# Exploring an antibody interface with a DUF4097 beta strand repeat protein

The target is a DUF4097 family beta strand repeat-containing protein from Actinomycetes, and the binder is an antibody Fv. Every structure and binding effect here comes from computation, and none is an experimental finding.

Target: AQGTVKLDETASAHLTLMAGDVTVGRLGGPARITTQKGDLHITEAQRGTVELTTQAGDITIGTARGVSATLDAGTAYGRVHNALTNTEGAAAGLTIRATTSYGDITARSN

Starting design: VH: QVQLVQSGAEVKKPGSSVKVSCKASGDTLSNYLVSWVRQAPGQGLEWMGGIFPLIDTANYAPKFQDTVTITADKSTNTVYMEMRSLRSEDTAVYYCASTWRTAYTNELREPWGQGTLVTVSS VL: QSALTQPASVSGSPGQSITISCTGTSSDVGNLDYVSWYQQHPGKAPKLMIFDVSERPSGVSNRFSGSKSGNTASLTISGLQVEDEADYYCSSIIKSQLIPVFGGGTKLTVL

Modelled complex:
Amino acid sequence: AQGTVKLDETASAHLTLMAGDVTVGRLGGPARITTQKGDLHITEAQRGTVELTTQAGDITIGTARGVSATLDAGTAYGRVHNALTNTEGAAAGLTIRATTSYGDITARSN
Amino acid sequence: QVQLVQSGAEVKKPGSSVKVSCKASGDTLSNYLVSWVRQAPGQGLEWMGGIFPLIDTANYAPKFQDTVTITADKSTNTVYMEMRSLRSEDTAVYYCASTWRTAYTNELREPWGQGTLVTVSS
Amino acid sequence: QSALTQPASVSGSPGQSITISCTGTSSDVGNLDYVSWYQQHPGKAPKLMIFDVSERPSGVSNRFSGSKSGNTASLTISGLQVEDEADYYCSSIIKSQLIPVFGGGTKLTVL
């Protein structure tokens, strides 16, 4: 699939694209979003396991206010900017797994 | 710390195929970009292709797209490069390399395998 | 025709500083945002010396530094030592094509 996907608010998401950007405003639960080429953006994630994967593109994810999250992130060509401020390791209610090969990954607490 | 160990040297006839393995130890390869790079005698480095095992997606330089297949076996932590229709000019040392960086340090790590000599001659 | 152009050779004496250039064209290499430099001694695999234009991996001497200006990246080796004699390669990424490319290599001779 190709194109831009924009969701203002959703309880969960399972999306697989060959190309195109994905933007989610508020994400209430788990997600698995994969593209080969394109940027992935989530403004506020709340809980569950959120898996974001692209081969080429940037990944940006914010956590909802007061949410503790853990980040498992990696890239080959680019930088990882981990600005999460509320982490509790294995006890966190939100687990973020973000991977790209070519691009930056940014995670921040809102 | 990731270490990459490649399969041993091969001597092949023109027109045949070779499959070189690259096994990682110390960590899983699933999150890493794994590249294959060759170097013919007396020549420079040439990127052939790479694989992103997490989503099983390979990418190739145009020169190699029709003759090279790169695959990953996550259960054995091994990446393979198969080259078909070998010619004498494919005589080279073939290297694998794993490129990755973590959320915590942004330190890039790129271990290289020891290289596999493939000689193609009649 | 190489996407990244390096001089074929450079030379210097122990203690001096030398610079190796790596020039891209706009059609081949983009912005040089992900330039890496590799050192390769004979018979050995390449070793990453610089990534992200100017960053050094752990364990690499601060005598090695990287920079860029325009479409040219540079590797500078200060306090040149005999063991710095090797081949040096730059590499970069054409992001829209997902193709890493290497320069042709530069042989550094220490006299």

HC and LC mark the antibody's heavy and light chains, each numbered sequentially. Residues without a chain label belong to the target.

At the start, HC CDR3 lies along T75 to V80, with hydrogen bonds from HC R101 and HC N106. HC CDR2 rests against T53, T99 and T100, while HC L33 covers A76 and Y77. The light chain reaches A56, Y77, G78 and Y102, and LC D52 forms a salt bridge with R79.

Each mutant is built from, and compared with, the best design so far, called the template.

## The CDR3 loops

What does LC S96G do?

Prediction: Computed affinity is about the same, so the template stays. Neither serine nor glycine keeps steady contact with the target, which suggests the side chain contributes little.

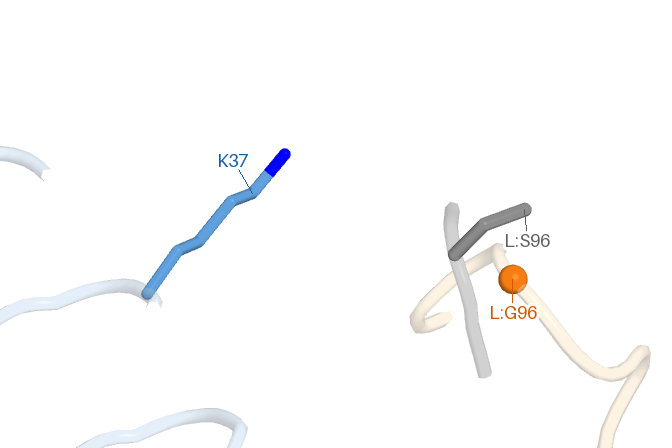
LC S96G near K37, with the old side chain in gray, the new one in orange and the target in blue. These views use one predicted model apiece and draw its polar contacts as dashes; only those that persist from model to model count as bonds in the text.

How does HC T102F/L108V fare?

Prediction: The calculation shows no real preference, and the template stands. HC T102 grazes A73 and V80, and HC L108 grazes A76, while neither replacement makes lasting contact. Elsewhere, gains at Q36 and T99 accompany losses at T100 and V80.

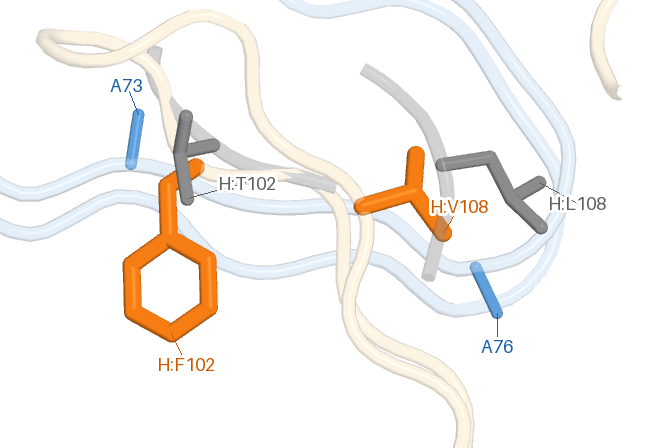
HC T102F/L108V with A73 and A76.

What happens with HC R101E?

Prediction: Predicted affinity is lower, and arginine stays. HC R101 pairs its backbone with T75, lies against T75 and G78, and hydrogen-bonds to the G78 backbone. Glutamate would relieve the like-charge pairing with R79, but the mutant has no reliable modelled placement. Arginine's reach and hydrogen-bond donors may outweigh that repulsion.

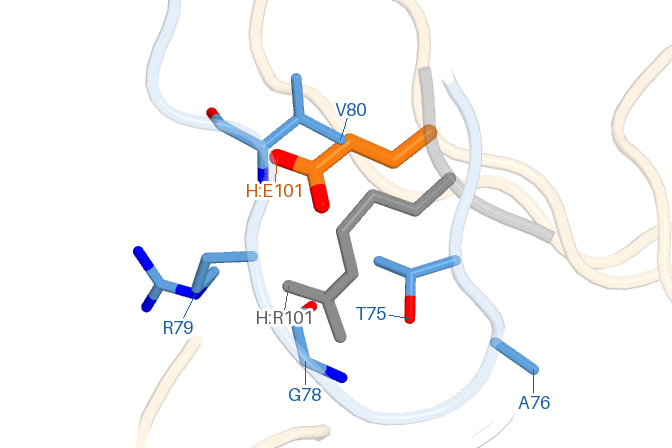
HC R101E beside T75, G78 and R79.

What about HC A103S?

Prediction: The calculation favors this mutant, which becomes the template. Alanine only brushes L71, A73, V80 and N82. Serine settles against A73 and V80 and forms a backbone-to-backbone hydrogen bond with A73. Alanine has the same backbone groups, so the hydroxyl probably helps by positioning the loop along the target strand. HC W100 also gains contact with T75 and T99.

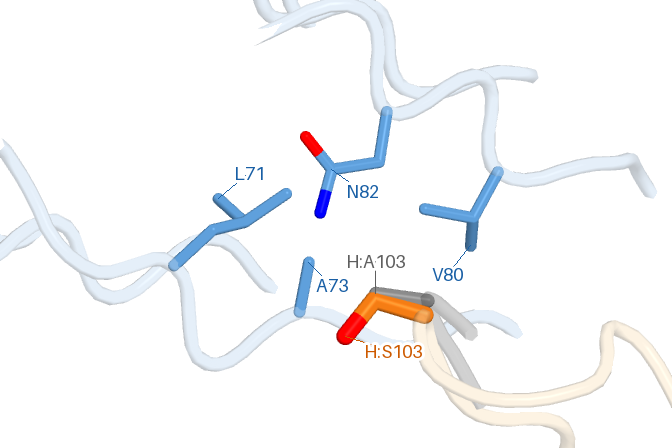
HC A103S with L71, A73, V80 and N82.

## Around Q55 and the L71 to V80 stretch

What follows from HC N59R with LC D52Q?

Prediction: The pair is disfavored by the calculation and set aside. HC R59 turns a light touch on Q55 into packing and a hydrogen bond, but brings positive charge near K37. LC Q52 still meets R79, without the salt bridge. Either electrostatic cost could be responsible.

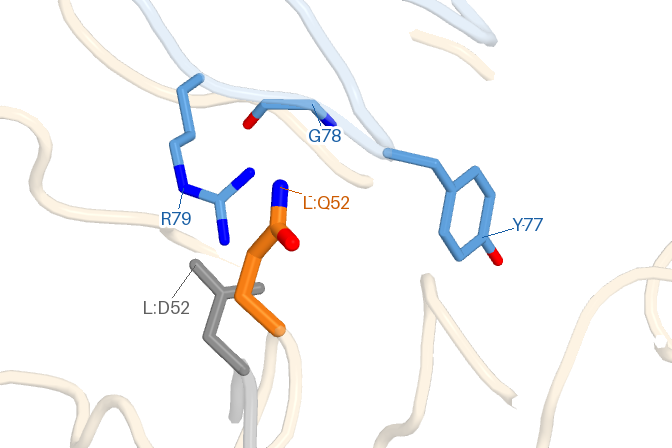
LC D52Q beside Y77, G78 and R79.

How does HC S103A with LC I93V compare?

Prediction: Modelled affinity is lower, so neither change is kept. Back as alanine, HC 103 touches L71 but loses the A73 hydrogen bond and its packing with A73 and V80. LC V93 retains isoleucine's contact with Y77 and adds Y102. The earlier single change points to the serine's loss, though valine's share is unknown.

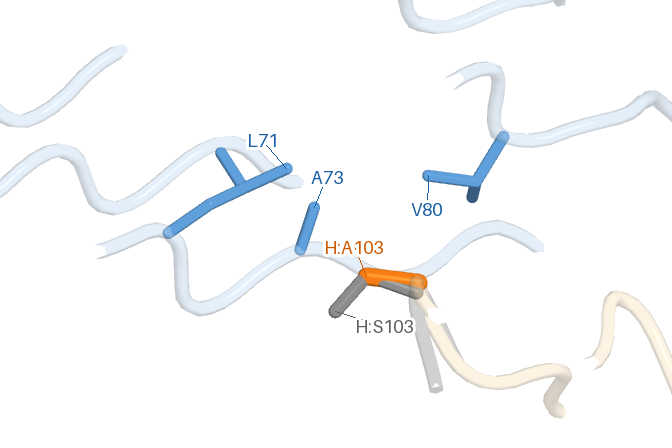
HC S103A with L71, A73 and V80.

## The surface around Y77 and T99

What does HC L33M do?

Prediction: Leucine stays, because predicted affinity is lower with methionine. Both meet A76 and Y77, but only leucine also contacts Y102. HC W100 loses G74 and T75 as well. A branched side chain may brace these neighboring loops better than a flexible, linear one.

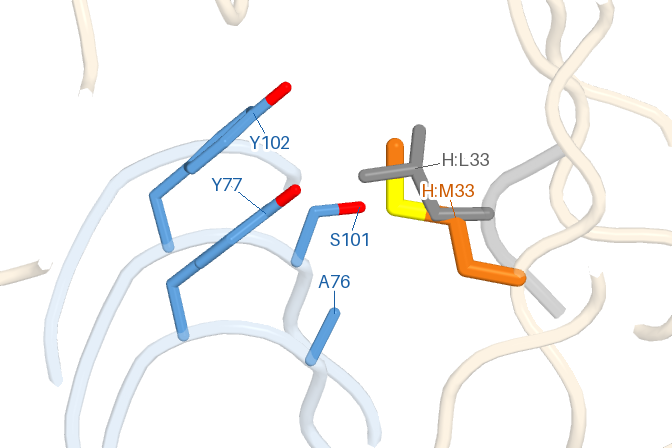
HC L33M among A76, Y77, S101 and Y102.

And HC F52L?

Prediction: Here predicted affinity is higher, giving a new template. Leucine keeps phenylalanine's contacts with Q55 and T99 but gives up T100 and S101. Meanwhile, HC L33 gains S101, and HC I55 gains T34 and T53. The smaller hydrophobic side chain may let its neighbors sit closer.

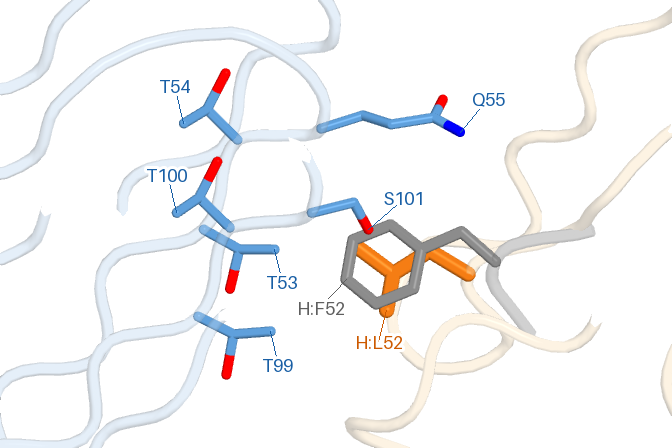
HC F52L with T53, Q55, T99, T100 and S101.

## HC CDR3 and the target strands

Does HC W100Y make a difference?

Prediction: Computed affinity hardly moves, and the template keeps tryptophan. That residue rests on G74, whereas tyrosine just skims T75. This position seems to accept either aromatic ring.

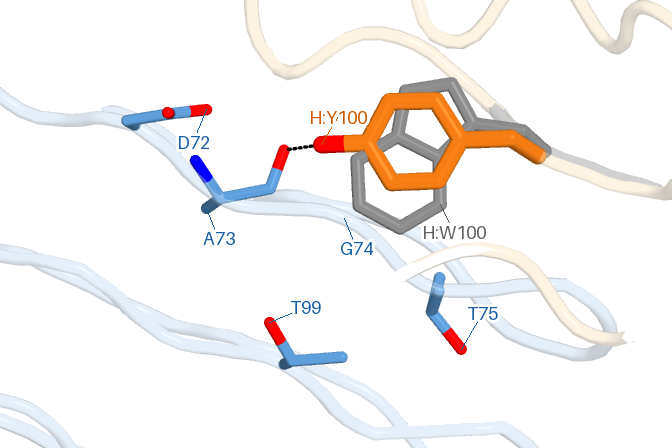
HC W100Y near G74 and T75.

What comes of HC Y104F with LC V53S?

Prediction: The calculation favors the pair, and both changes enter the template. Without the hydroxyl, HC 104 trades a faint contact with L71 for one with N82. LC 53 has no steady target contact in either form. HC L108 gains packing with A76, but these contacts neither explain the result well nor show which change matters.

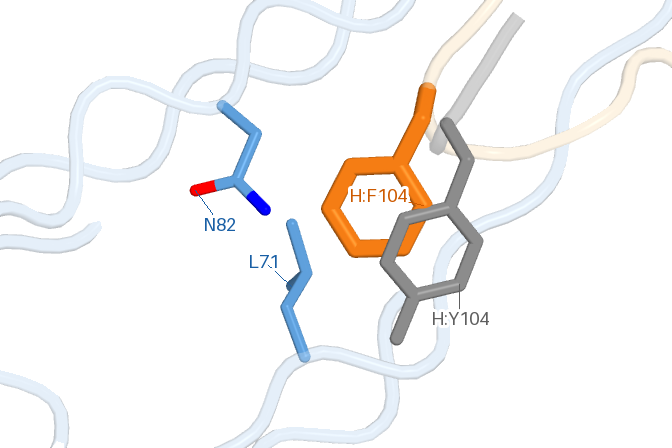
HC Y104F with L71 and N82.

How does HC R101T/N106F turn out?

Prediction: Predicted affinity is far lower, and the template stands. In the template, HC R101 hydrogen-bonds to the backbones of T75, A76 and G78, while HC N106 lies against R79 and V80 and bonds to the V80 backbone. The mutant cannot be placed with confidence. Threonine lacks arginine's reach and phenylalanine lacks asparagine's amide, so both changes may remove anchors.

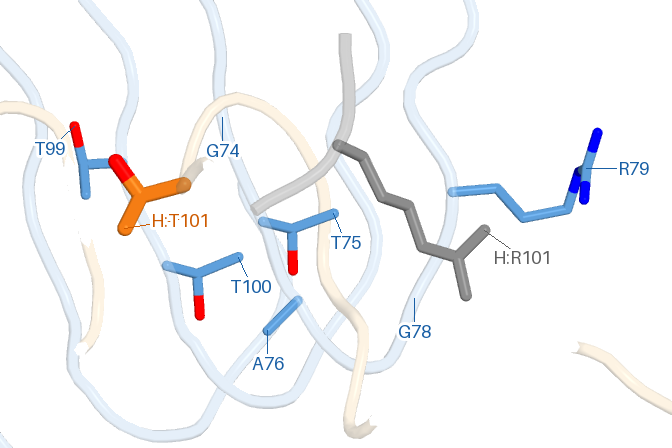
HC R101T, laid onto the earlier design's pose, beside T75, A76, G78 and R79.

## From T53 and T99 to the edges

What is the effect of HC L54T?

Prediction: It is strongly disfavored by the calculation, so leucine remains. Leucine spans T53 and T99, while the shorter, more polar threonine scarcely reaches T53. HC L33 also loses Y102, and new hydrogen bonds from HC N31 to D72 and T99 do not compensate. Hydrophobic cover over the target threonines' methyl groups seems important.

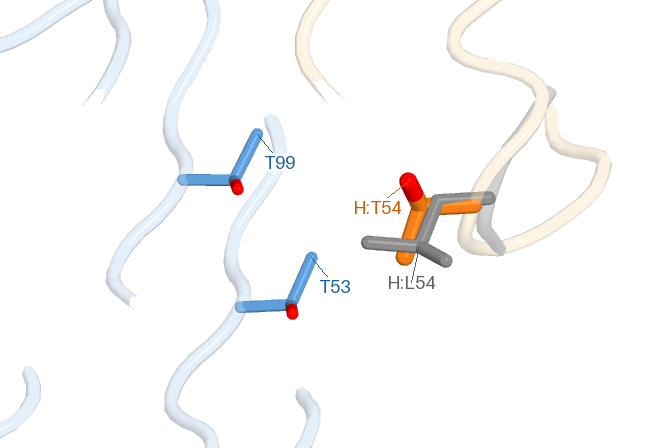
HC L54T with T53 and T99.

What does HC T102S bring?

Prediction: Modelled affinity is higher, and serine joins the template. Threonine has no stable contact here, and serine only brushes A73 and G74. HC N59 gains packing with Y102 and HC S103 with V80, while HC R101 and HC N106 each lose some contact. The cause is unclear, though a shift in loop shape is plausible.

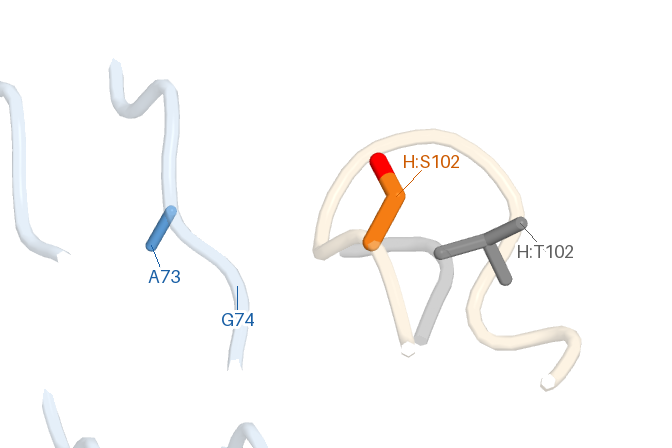
HC T102S near A73 and G74.

What about LC L98M?

Prediction: The calculation treats the two about equally, leaving the template unchanged. Methionine sits more fully against A56 and Y102 than leucine does, and LC P100 gains Y102. Added contact at this edge brings no clear predicted benefit.

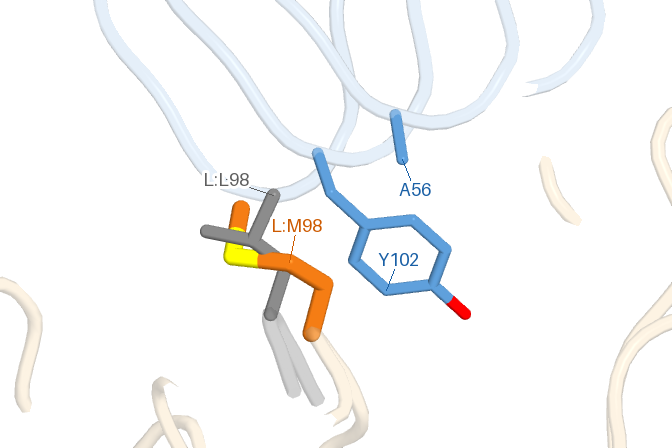
LC L98M with A56 and Y102.

## What this target wants

The best design carries HC F52L/T102S/A103S/Y104F and LC V53S. The calculation strongly favors it over the start and models its interface with confidence.

Final design: VH: QVQLVQSGAEVKKPGSSVKVSCKASGDTLSNYLVSWVRQAPGQGLEWMGGILPLIDTANYAPKFQDTVTITADKSTNTVYMEMRSLRSEDTAVYYCASTWRSSFTNELREPWGQGTLVTVSS VL: QSALTQPASVSGSPGQSITISCTGTSSDVGNLDYVSWYQQHPGKAPKLMIFDSSERPSGVSNRFSGSKSGNTASLTISGLQVEDEADYYCSSIIKSQLIPVFGGGTKLTVL

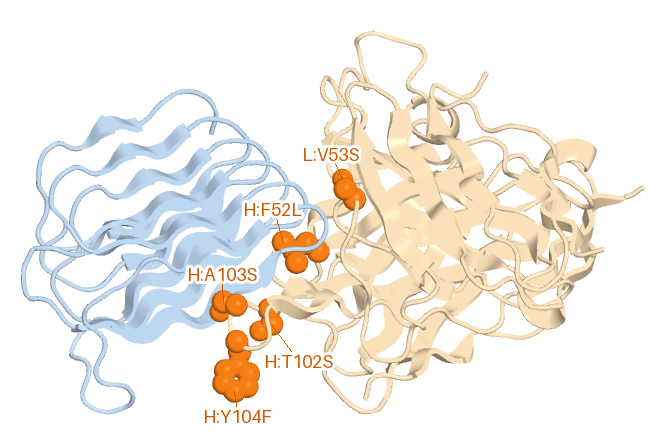
The final complex, with the target in pale blue, the binder in pale orange and the changed side chains as orange spheres.

The predictions favor an HC CDR3 that hydrogen-bonds to the target's backbone, with arginine at HC 101 beside T75 and G78, and serine at HC 103 against A73. Serine is also preferred at HC 102, and either tryptophan or tyrosine suits HC 100.

Alongside that loop, they favor branched hydrophobic side chains: leucine at HC 33 over A76, Y77 and Y102, and leucines at HC 52 and HC 54 around T99. The best design also keeps LC D52 paired with R79 and a neutral HC N59 by Q55, though these were only changed together.

The calculations advise against shortening HC 54 to threonine, putting methionine at HC 33, or making HC 101 acidic simply because R79 is close. Extra contacts alone are a poor guide, since the favored mutants often differ most in how their neighbors sit.